# Mutating a minibinder against a bacterial YbjN domain protein

The surface this binder covers is a stretch of β-strands with neighbouring loops and a helix, where acidic side chains sit alongside hydrophobic and aromatic ones. It belongs to a bacterial YbjN domain-containing protein, and the binder is a helical miniprotein of 75 residues.

Target: MSDDITVEVFRESAPAGLRWLVERGFSRARDLEKETPTMGTLVYRGKNVAFEFSFDARDQCIDAEVIKVERGSLRRNWDGGYSKDIYTHLVAAEGYRGSPMGSLSVHEFESKLDKAIAGWSSLLETAGSKLLSDSSESLG

Starting binder: MSKKEKLAIAITKAVDSKDIKKLKEFYDSIKDDEIRYFIGEVIKALKGESSVPGMSDEEIVKKLKRLVYKAIYRQ

This is the structural model for those sequences.
């Protein structure tokens, strides 16, 4: 309980492990990020694809979603677009059968936060090439 | 309270009470494919039959609750 990561720590620390997405052309979209006492998000937006990383302080976990972008706007399932957990998308839409953490093996990490971010990054680097191409066909 | 908020609260309540009948009703009516998928997996988990790779039954339940909560929050 006292060792739990807060939303503030997530928002301050997680971007360092996601800088590689910015280098790949997915700009951080701070105006689309949300924060409550129990949840915080980071959004990295491309031309056709965005990635959203959501920390839940109650569950102490990071979810990552891929979201359709249309003309600069996020178009989620509820908006008639597309949004899905990245791992679920890779399995269901692309036939991925590997680890949820991609090629990442268990190693020393400074924190659970660092490990979770490294896991999502590894999954994308291992199996996410179609998503990372940010093309009009990246989501199918 | 919006329709999305009312629906999200009702789904969460059905999950918490393990109300499979109500969850099946939501499964048949919800239009969000990911939320519908996880409602189905929660129903299976409550029956001991879930099959989401890399996720325990507890994780599946928590995932649905997080998805529904985020839907309220994101508008």
């Amino acid at each position: 309980m006292s060792d739990d990561i807060t939303v503030e720590v997530f928002r301050e620390s997680a971007p360092a492990g996601l800088r590689w997405l910015v280098e790949r052309g997915f700009s951080r979209a701070r105006d689309l990020e949300k924060e409550t006492p129990t949840m915080g998000t980071l959004v990295y937006r491309g031309k056709n694809v965005a990635f959203e990383f959501s920390f839940d302080a109650r569950d102490q976990c990071i979810d990552a979603e891929v979201i359709k972008v249309e003309r600069g706007s996020l178009r989620r399932n509820w908006d008639g677009g597309y949004s899905k957990d990245i791992y679920t998308h890779l399995v269901a839409a692309e036939g991925y059968r590997g680890s949820p953490m991609g090629s990442l093996s268990v190693h020393e990490f400074e924190s659970k936060l660092d490990k979770a971010i490294a896991g999502w990054s590894s999954l994308l680097e291992t199996a996410g090439s179609k998503l990372l191409s940010d093309s009009s066909e990246s989501l199918g | 309270m919006s329709k999305k908020e009312k629906l999200a609260i009702a789904i969460t309540k059905a999950v918490d009470s393990k109300d499979i009948k109500k969850l099946k009703e939501f499964y048949d009516s919800i239009k969000d494919d990911e939320i519908r998928y996880f409602i189905g997996e929660v129903i299976k988990a409550l029956k001991g039959e879930s099959s989401v790779p890399g996720m325990s039954d507890e994780e599946i339940v928590k995932k649905l609750k997080r998805l529904v909560y985020k839907a309220i929050y994101r508008q």

All structures and binding effects here are computed, not measured. Each variant is built on and compared with the baseline, meaning the best design so far.

## Lys63 to Pro, Ala71 to Tyr and Arg74 to Gln

With these three mutations, the binder is predicted to lose a great deal of affinity. All lie in its fourth helix. In the baseline, Lys63 forms salt bridges with target Asp63 and Asp85, Ala71 rests against target Trp78, and Arg74 pairs with target Glu52 and Glu65. The variant has no reliable pose. Two charges disappear and proline may disrupt the helix, but no single mutation can be blamed.

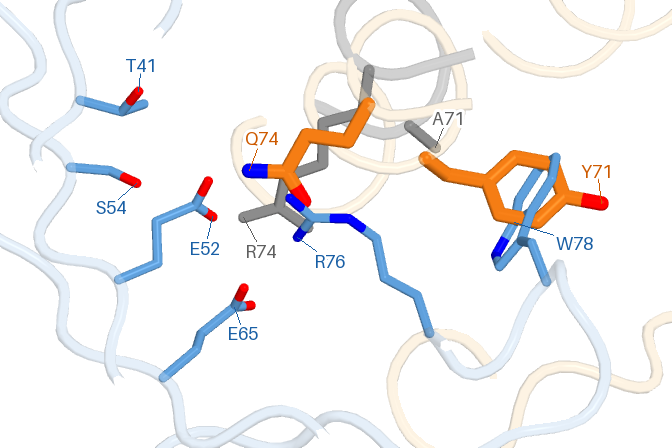
Arg74 to Gln and Ala71 to Tyr, overlaid on the baseline pose near target Glu52, Glu65, Arg76 and Trp78, with old side chains gray, new ones orange and target residues blue. Throughout, dashed lines are the polar contacts of just the one model drawn; a bond that most other predictions lack is treated as absent in the text.

## Asp32 to Phe

The predicted effect of Asp32 to Phe is reduced binding. The binder's loop aspartate packs against and hydrogen-bonds to target Asn77 and Trp78. Phenylalanine's side chain cannot make such bonds and needs more room, although the variant's pose is too uncertain to confirm either explanation.

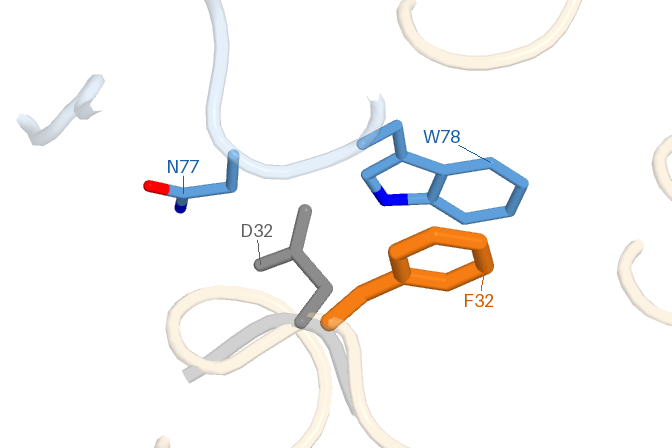
Asp32 to Phe, overlaid on the baseline pose beside target Asn77 and Trp78.

## Arg74 to Phe

Arg74 to Phe comes out as favorable for modelled binding. The binder's arginine has salt bridges to target Glu52 and Glu65, but also sits near the like-charged target Arg76. Phenylalanine instead lies against target Lys34, Glu35, Thr36, Met39 and Thr41. Broad packing and relief from repulsion apparently outweigh the lost ion pairs. This variant becomes the baseline.

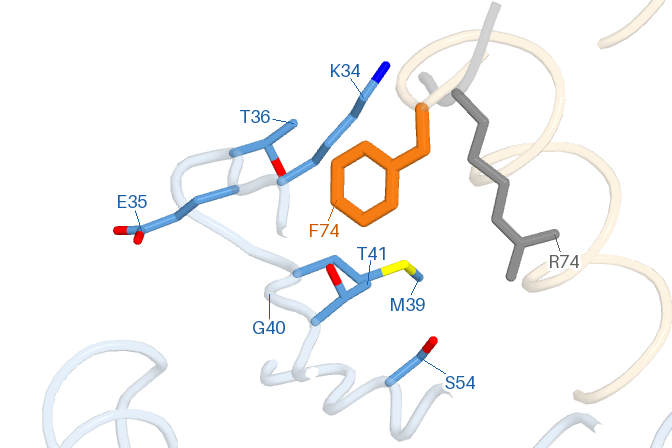
Arg74 to Phe among target Lys34, Glu35, Thr36, Met39 and Thr41.

## Glu34 to Asp, Leu67 to Phe and Lys70 to Pro

This combination is predicted to hurt binding badly. Before the change, binder Glu34 contacts target Lys84 and Asp85, Leu67 grazes target Glu65, and Lys70 links to target Glu52, Glu65 and Ser54. Afterwards, no dependable pose emerges. Proline removes the lysine's interactions and may bend the fourth helix, making it a plausible but unproven cause. The baseline stays.

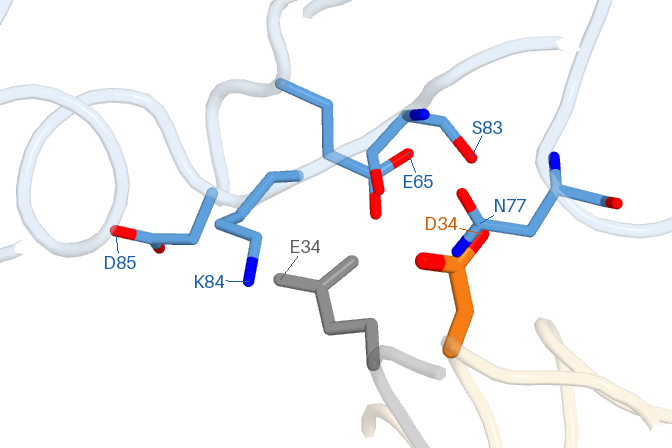
Glu34 to Asp, overlaid on the baseline pose near target Glu65, Lys84 and Asp85.

## Glu34 to His

After Glu34 to His, the binder is expected to gain affinity. Glu34, in its third helix, lies close to the target's similarly charged Glu65. Histidine removes that pairing while keeping the packing on target Lys84 and Asp85 and the hydrogen bond to the Asp85 backbone. Less repulsion is the likely benefit, and the mutation is carried forward.

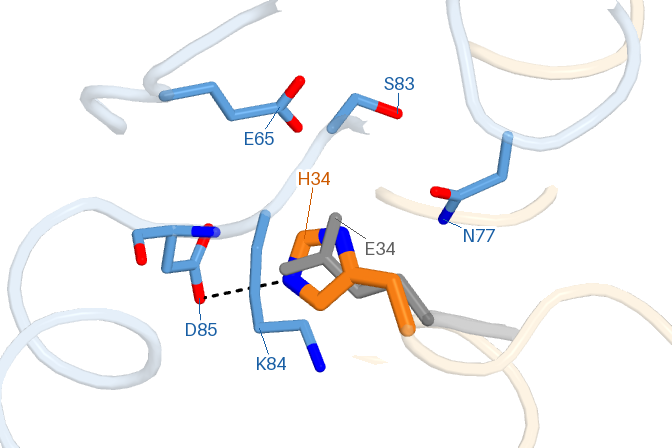
Glu34 to His near target Glu65, Lys84 and Asp85.

## Lys63 to Ile

With Lys63 to Ile, modelled engagement of the target falls. The binder's lysine bridges target Asp63 and Asp85, whereas isoleucine finds no lasting partner. The pose shifts, and binder Asp32 lets go of target Asn77. This acidic spot seems to need a positive charge, so Lys63 stays.

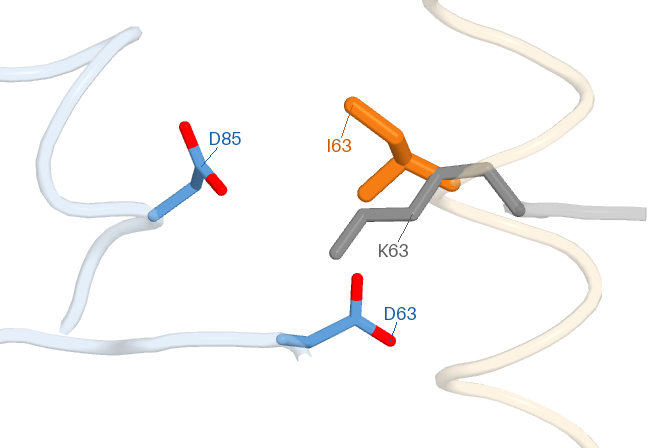
Lys63 to Ile beside target Asp63 and Asp85.

## Phe74 to Tyr

Phe74 to Tyr counts as unfavorable for predicted binding. Tyrosine hydrogen-bonds to target Glu52 and packs on target Lys34 and Arg76, but gives up phenylalanine's contacts with target Glu35, Thr36, Met39 and Thr41. Binder Tyr69 also loses target Thr36. The hydroxyl probably draws the ring out of a better seat, and Phe74 is retained.

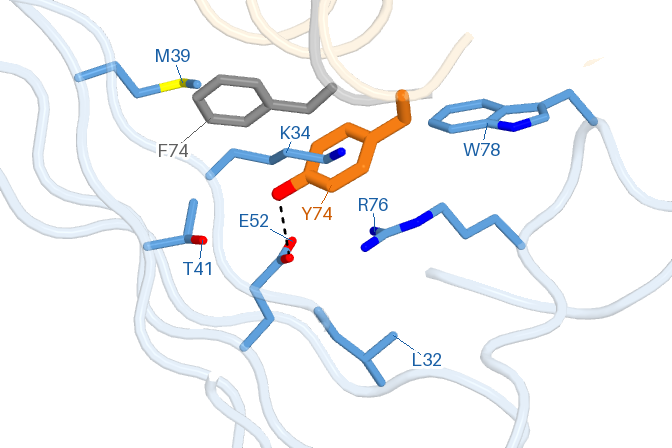
Phe74 to Tyr with target Lys34, Met39, Thr41, Glu52 and Arg76.

## Ala71 to Lys

Ala71 to Lys is computed to hurt binding. Both side chains touch target Trp78 from the binder's fourth helix, so the contacts do not explain the loss. Alanine stays.

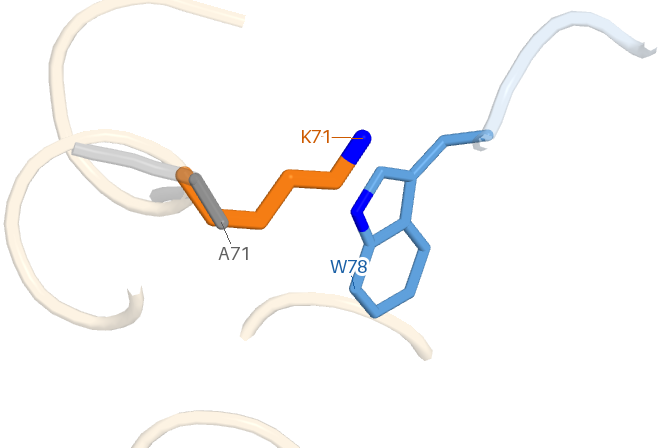
Ala71 to Lys next to target Trp78.

## Lys62 to Tyr

After Lys62 to Tyr, predicted affinity drops sharply. This fourth-helix lysine packs against target Asp59, which tyrosine only brushes. Losing a positive charge near an aspartate may contribute, though so small a contact change hardly explains the size of the drop. The baseline is unchanged.

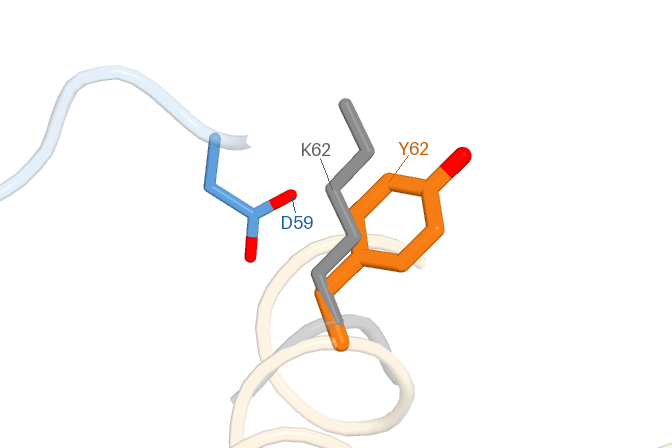
Lys62 to Tyr next to target Asp59.

## Lys24 to Glu, Asp32 to Asn and Met55 to Tyr

Together, these mutations improve predicted engagement. Binder position 24, in the second helix, makes no stable target contact either way. Asn32 still packs on target Asn77 and Trp78, without aspartate's hydrogen bonds. In a binder loop, Met55 has no regular partner, while Tyr55 hydrogen-bonds to target Asp85 and packs against it and target Tyr87, Thr88 and Pro100. That new patch is suggestive, but the gain belongs to the set, and all three enter the baseline.

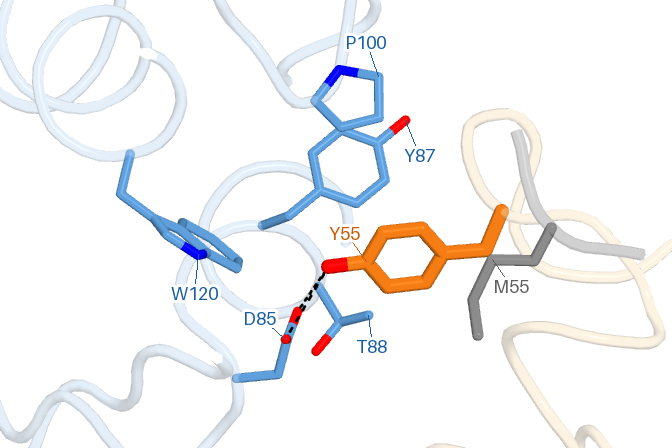
Met55 to Tyr among target Asp85, Tyr87, Thr88 and Pro100.

## Phe38 to Asp

Phe38 to Asp is strongly unfavorable for modelled binding. From the binder's third helix, phenylalanine packs on target Asp85; aspartate keeps no consistent contact. Binder Lys4 and Asn32 also leave target Trp78. The mutation removes a ring and brings negative charge toward an acidic surface, either of which could be costly. Phe38 stays.

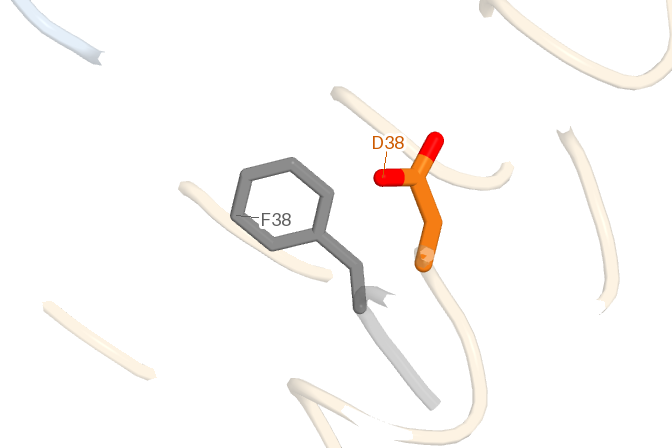
Phe38 to Asp, with the old binder overlaid on the new pose and no target residue near enough to draw.

## Tyr37 to Arg, Tyr73 to Arg and Phe74 to Ile

These mutations are predicted to hurt binding severely, and the binder adopts a different pose. In the third helix, Tyr37 packs on target Lys84 and Thr88, whereas Arg37 reaches target Val91, Tyr96 and Arg97. Binder Arg73 and Ile74 make no sustained contact, abandoning the area around target Thr36. Three rings go at once, so their contributions cannot be separated. The baseline stands.

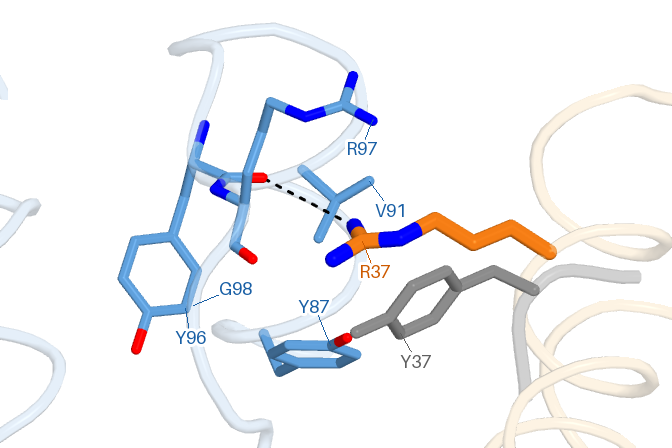
Tyr37 to Arg near target Val91, Tyr96 and Arg97, with the old binder overlaid on the new pose.

## Tyr55 to His

After Tyr55 to His, the binder is expected to lose much affinity. Histidine only skims target Pro100, giving up tyrosine's hydrogen bond to target Asp85 and its packing on that residue, Tyr87 and Thr88. The smaller ring seems unable to span the patch. This supports an important role for binder Tyr55, which is kept.

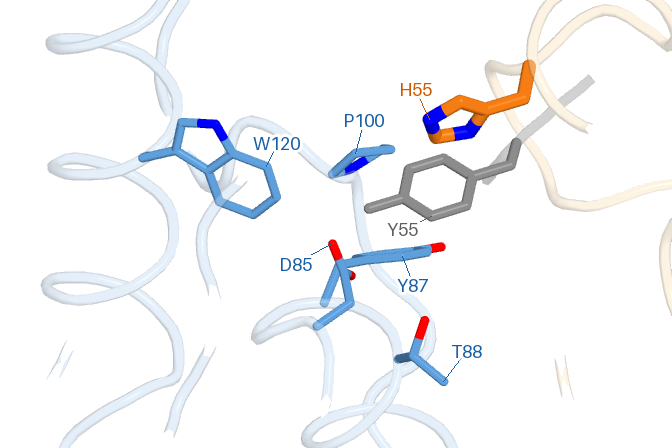
Tyr55 to His with target Asp85, Tyr87, Thr88 and Pro100.

## Tyr73 to Leu

The modelled effect of Tyr73 to Leu is improved engagement. Both fourth-helix side chains pack on target Thr36, so the local contact does not explain the gain. Elsewhere, binder His34 and Tyr37 pick up target Tyr82, and Tyr37 also meets target Gly81, while binder Lys4 and Asn32 release target Trp78. The smaller leucine may let the binder settle differently. This is the new baseline.

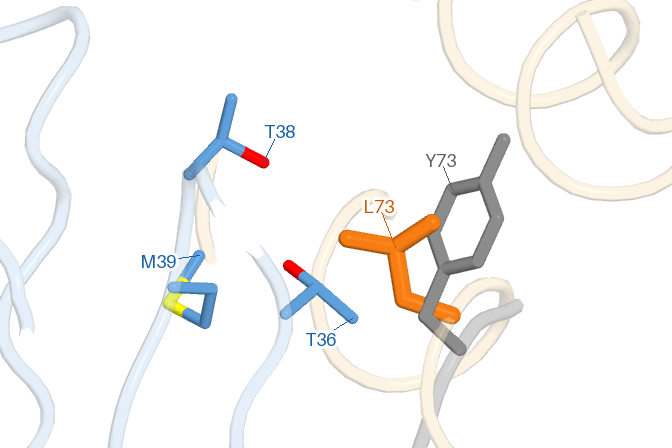
Tyr73 to Leu near target Thr36, Thr38 and Met39.

## Phe74 to Asn

Phe74 to Asn rates as highly unfavorable for predicted binding. The binder's packing from this position on target Lys34, Glu35, Thr36, Met39 and Thr41 vanishes, as does its backbone hydrogen bond to target Lys34. In a different pose, asparagine merely grazes target Tyr82 and Ser83. A small polar side chain apparently cannot replace the ring, so Phe74 remains.

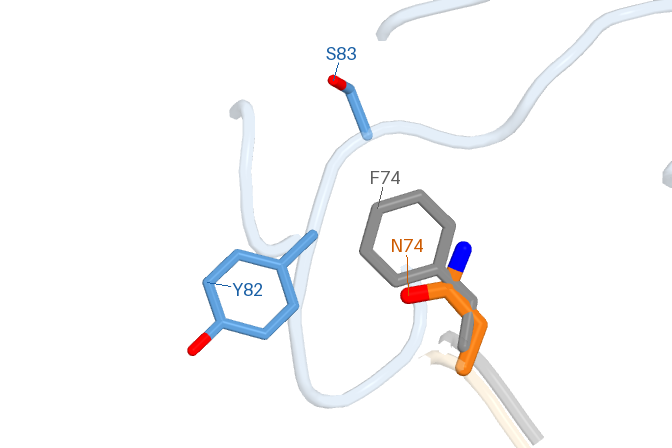
Phe74 to Asn near target Tyr82 and Ser83, with the old binder overlaid on the new pose.

## Phe38 to Trp

Phe38 to Trp is computed to hurt binding greatly. Binder Phe38 now packs on target Tyr82, whereas tryptophan hydrogen-bonds to target Asp85 and Thr88. The pose shifts, and binder His34 and Tyr37 lose target Tyr82 too. Since aspartate also fares poorly here, the site seems to suit a nonpolar ring of phenylalanine's size. The baseline holds.

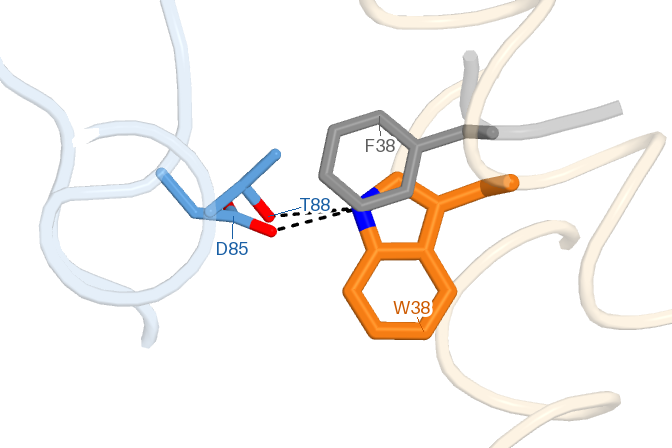
Phe38 to Trp near target Asp85 and Thr88, with the old binder overlaid on the new pose.

## What this target wants from a binder

The best design carries Lys24 to Glu, Asp32 to Asn, Glu34 to His, Met55 to Tyr, Tyr73 to Leu and Arg74 to Phe. It is predicted to bind far better than the start, with a confidently modelled interface.

Final binder: MSKKEKLAIAITKAVDSKDIKKLEEFYDSIKNDHIRYFIGEVIKALKGESSVPGYSDEEIVKKLKRLVYKAILFQ

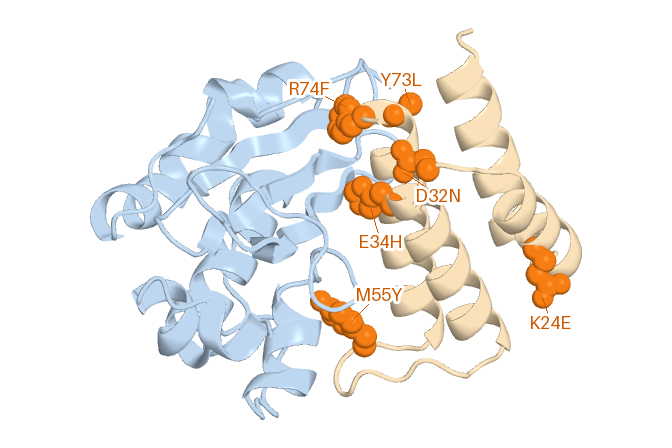
The final complex, with the target pale blue, the binder pale orange and the side chains that differ from the start as orange spheres.

The predictions favor aromatic packing in three places. Binder Phe74 covers the patch around target Thr36, Met39 and Thr41, with leucine preferred to tyrosine next door at 73. Binder Tyr55 spans target Asp85, Tyr87 and Pro100. Binder His34, Tyr37 and Phe38 gather around target Tyr82.

They also favor keeping positive charge opposite the target's acids. Binder Lys63 pairs with target Asp63 and Asp85, Arg66 with target Asp59 and Asp63, and Lys70 with target Glu52 and Glu65, though only Lys63 is mutated on its own. Binder Lys62 and Ala71 also do better than the replacements tried.

The modelled results argue against the acids tried at binder positions 34 and 38, and against giving up broad packing for a new hydrogen bond, as with Tyr74 or Trp38. Proline in the fourth helix looks risky too, although it appears only alongside other mutations.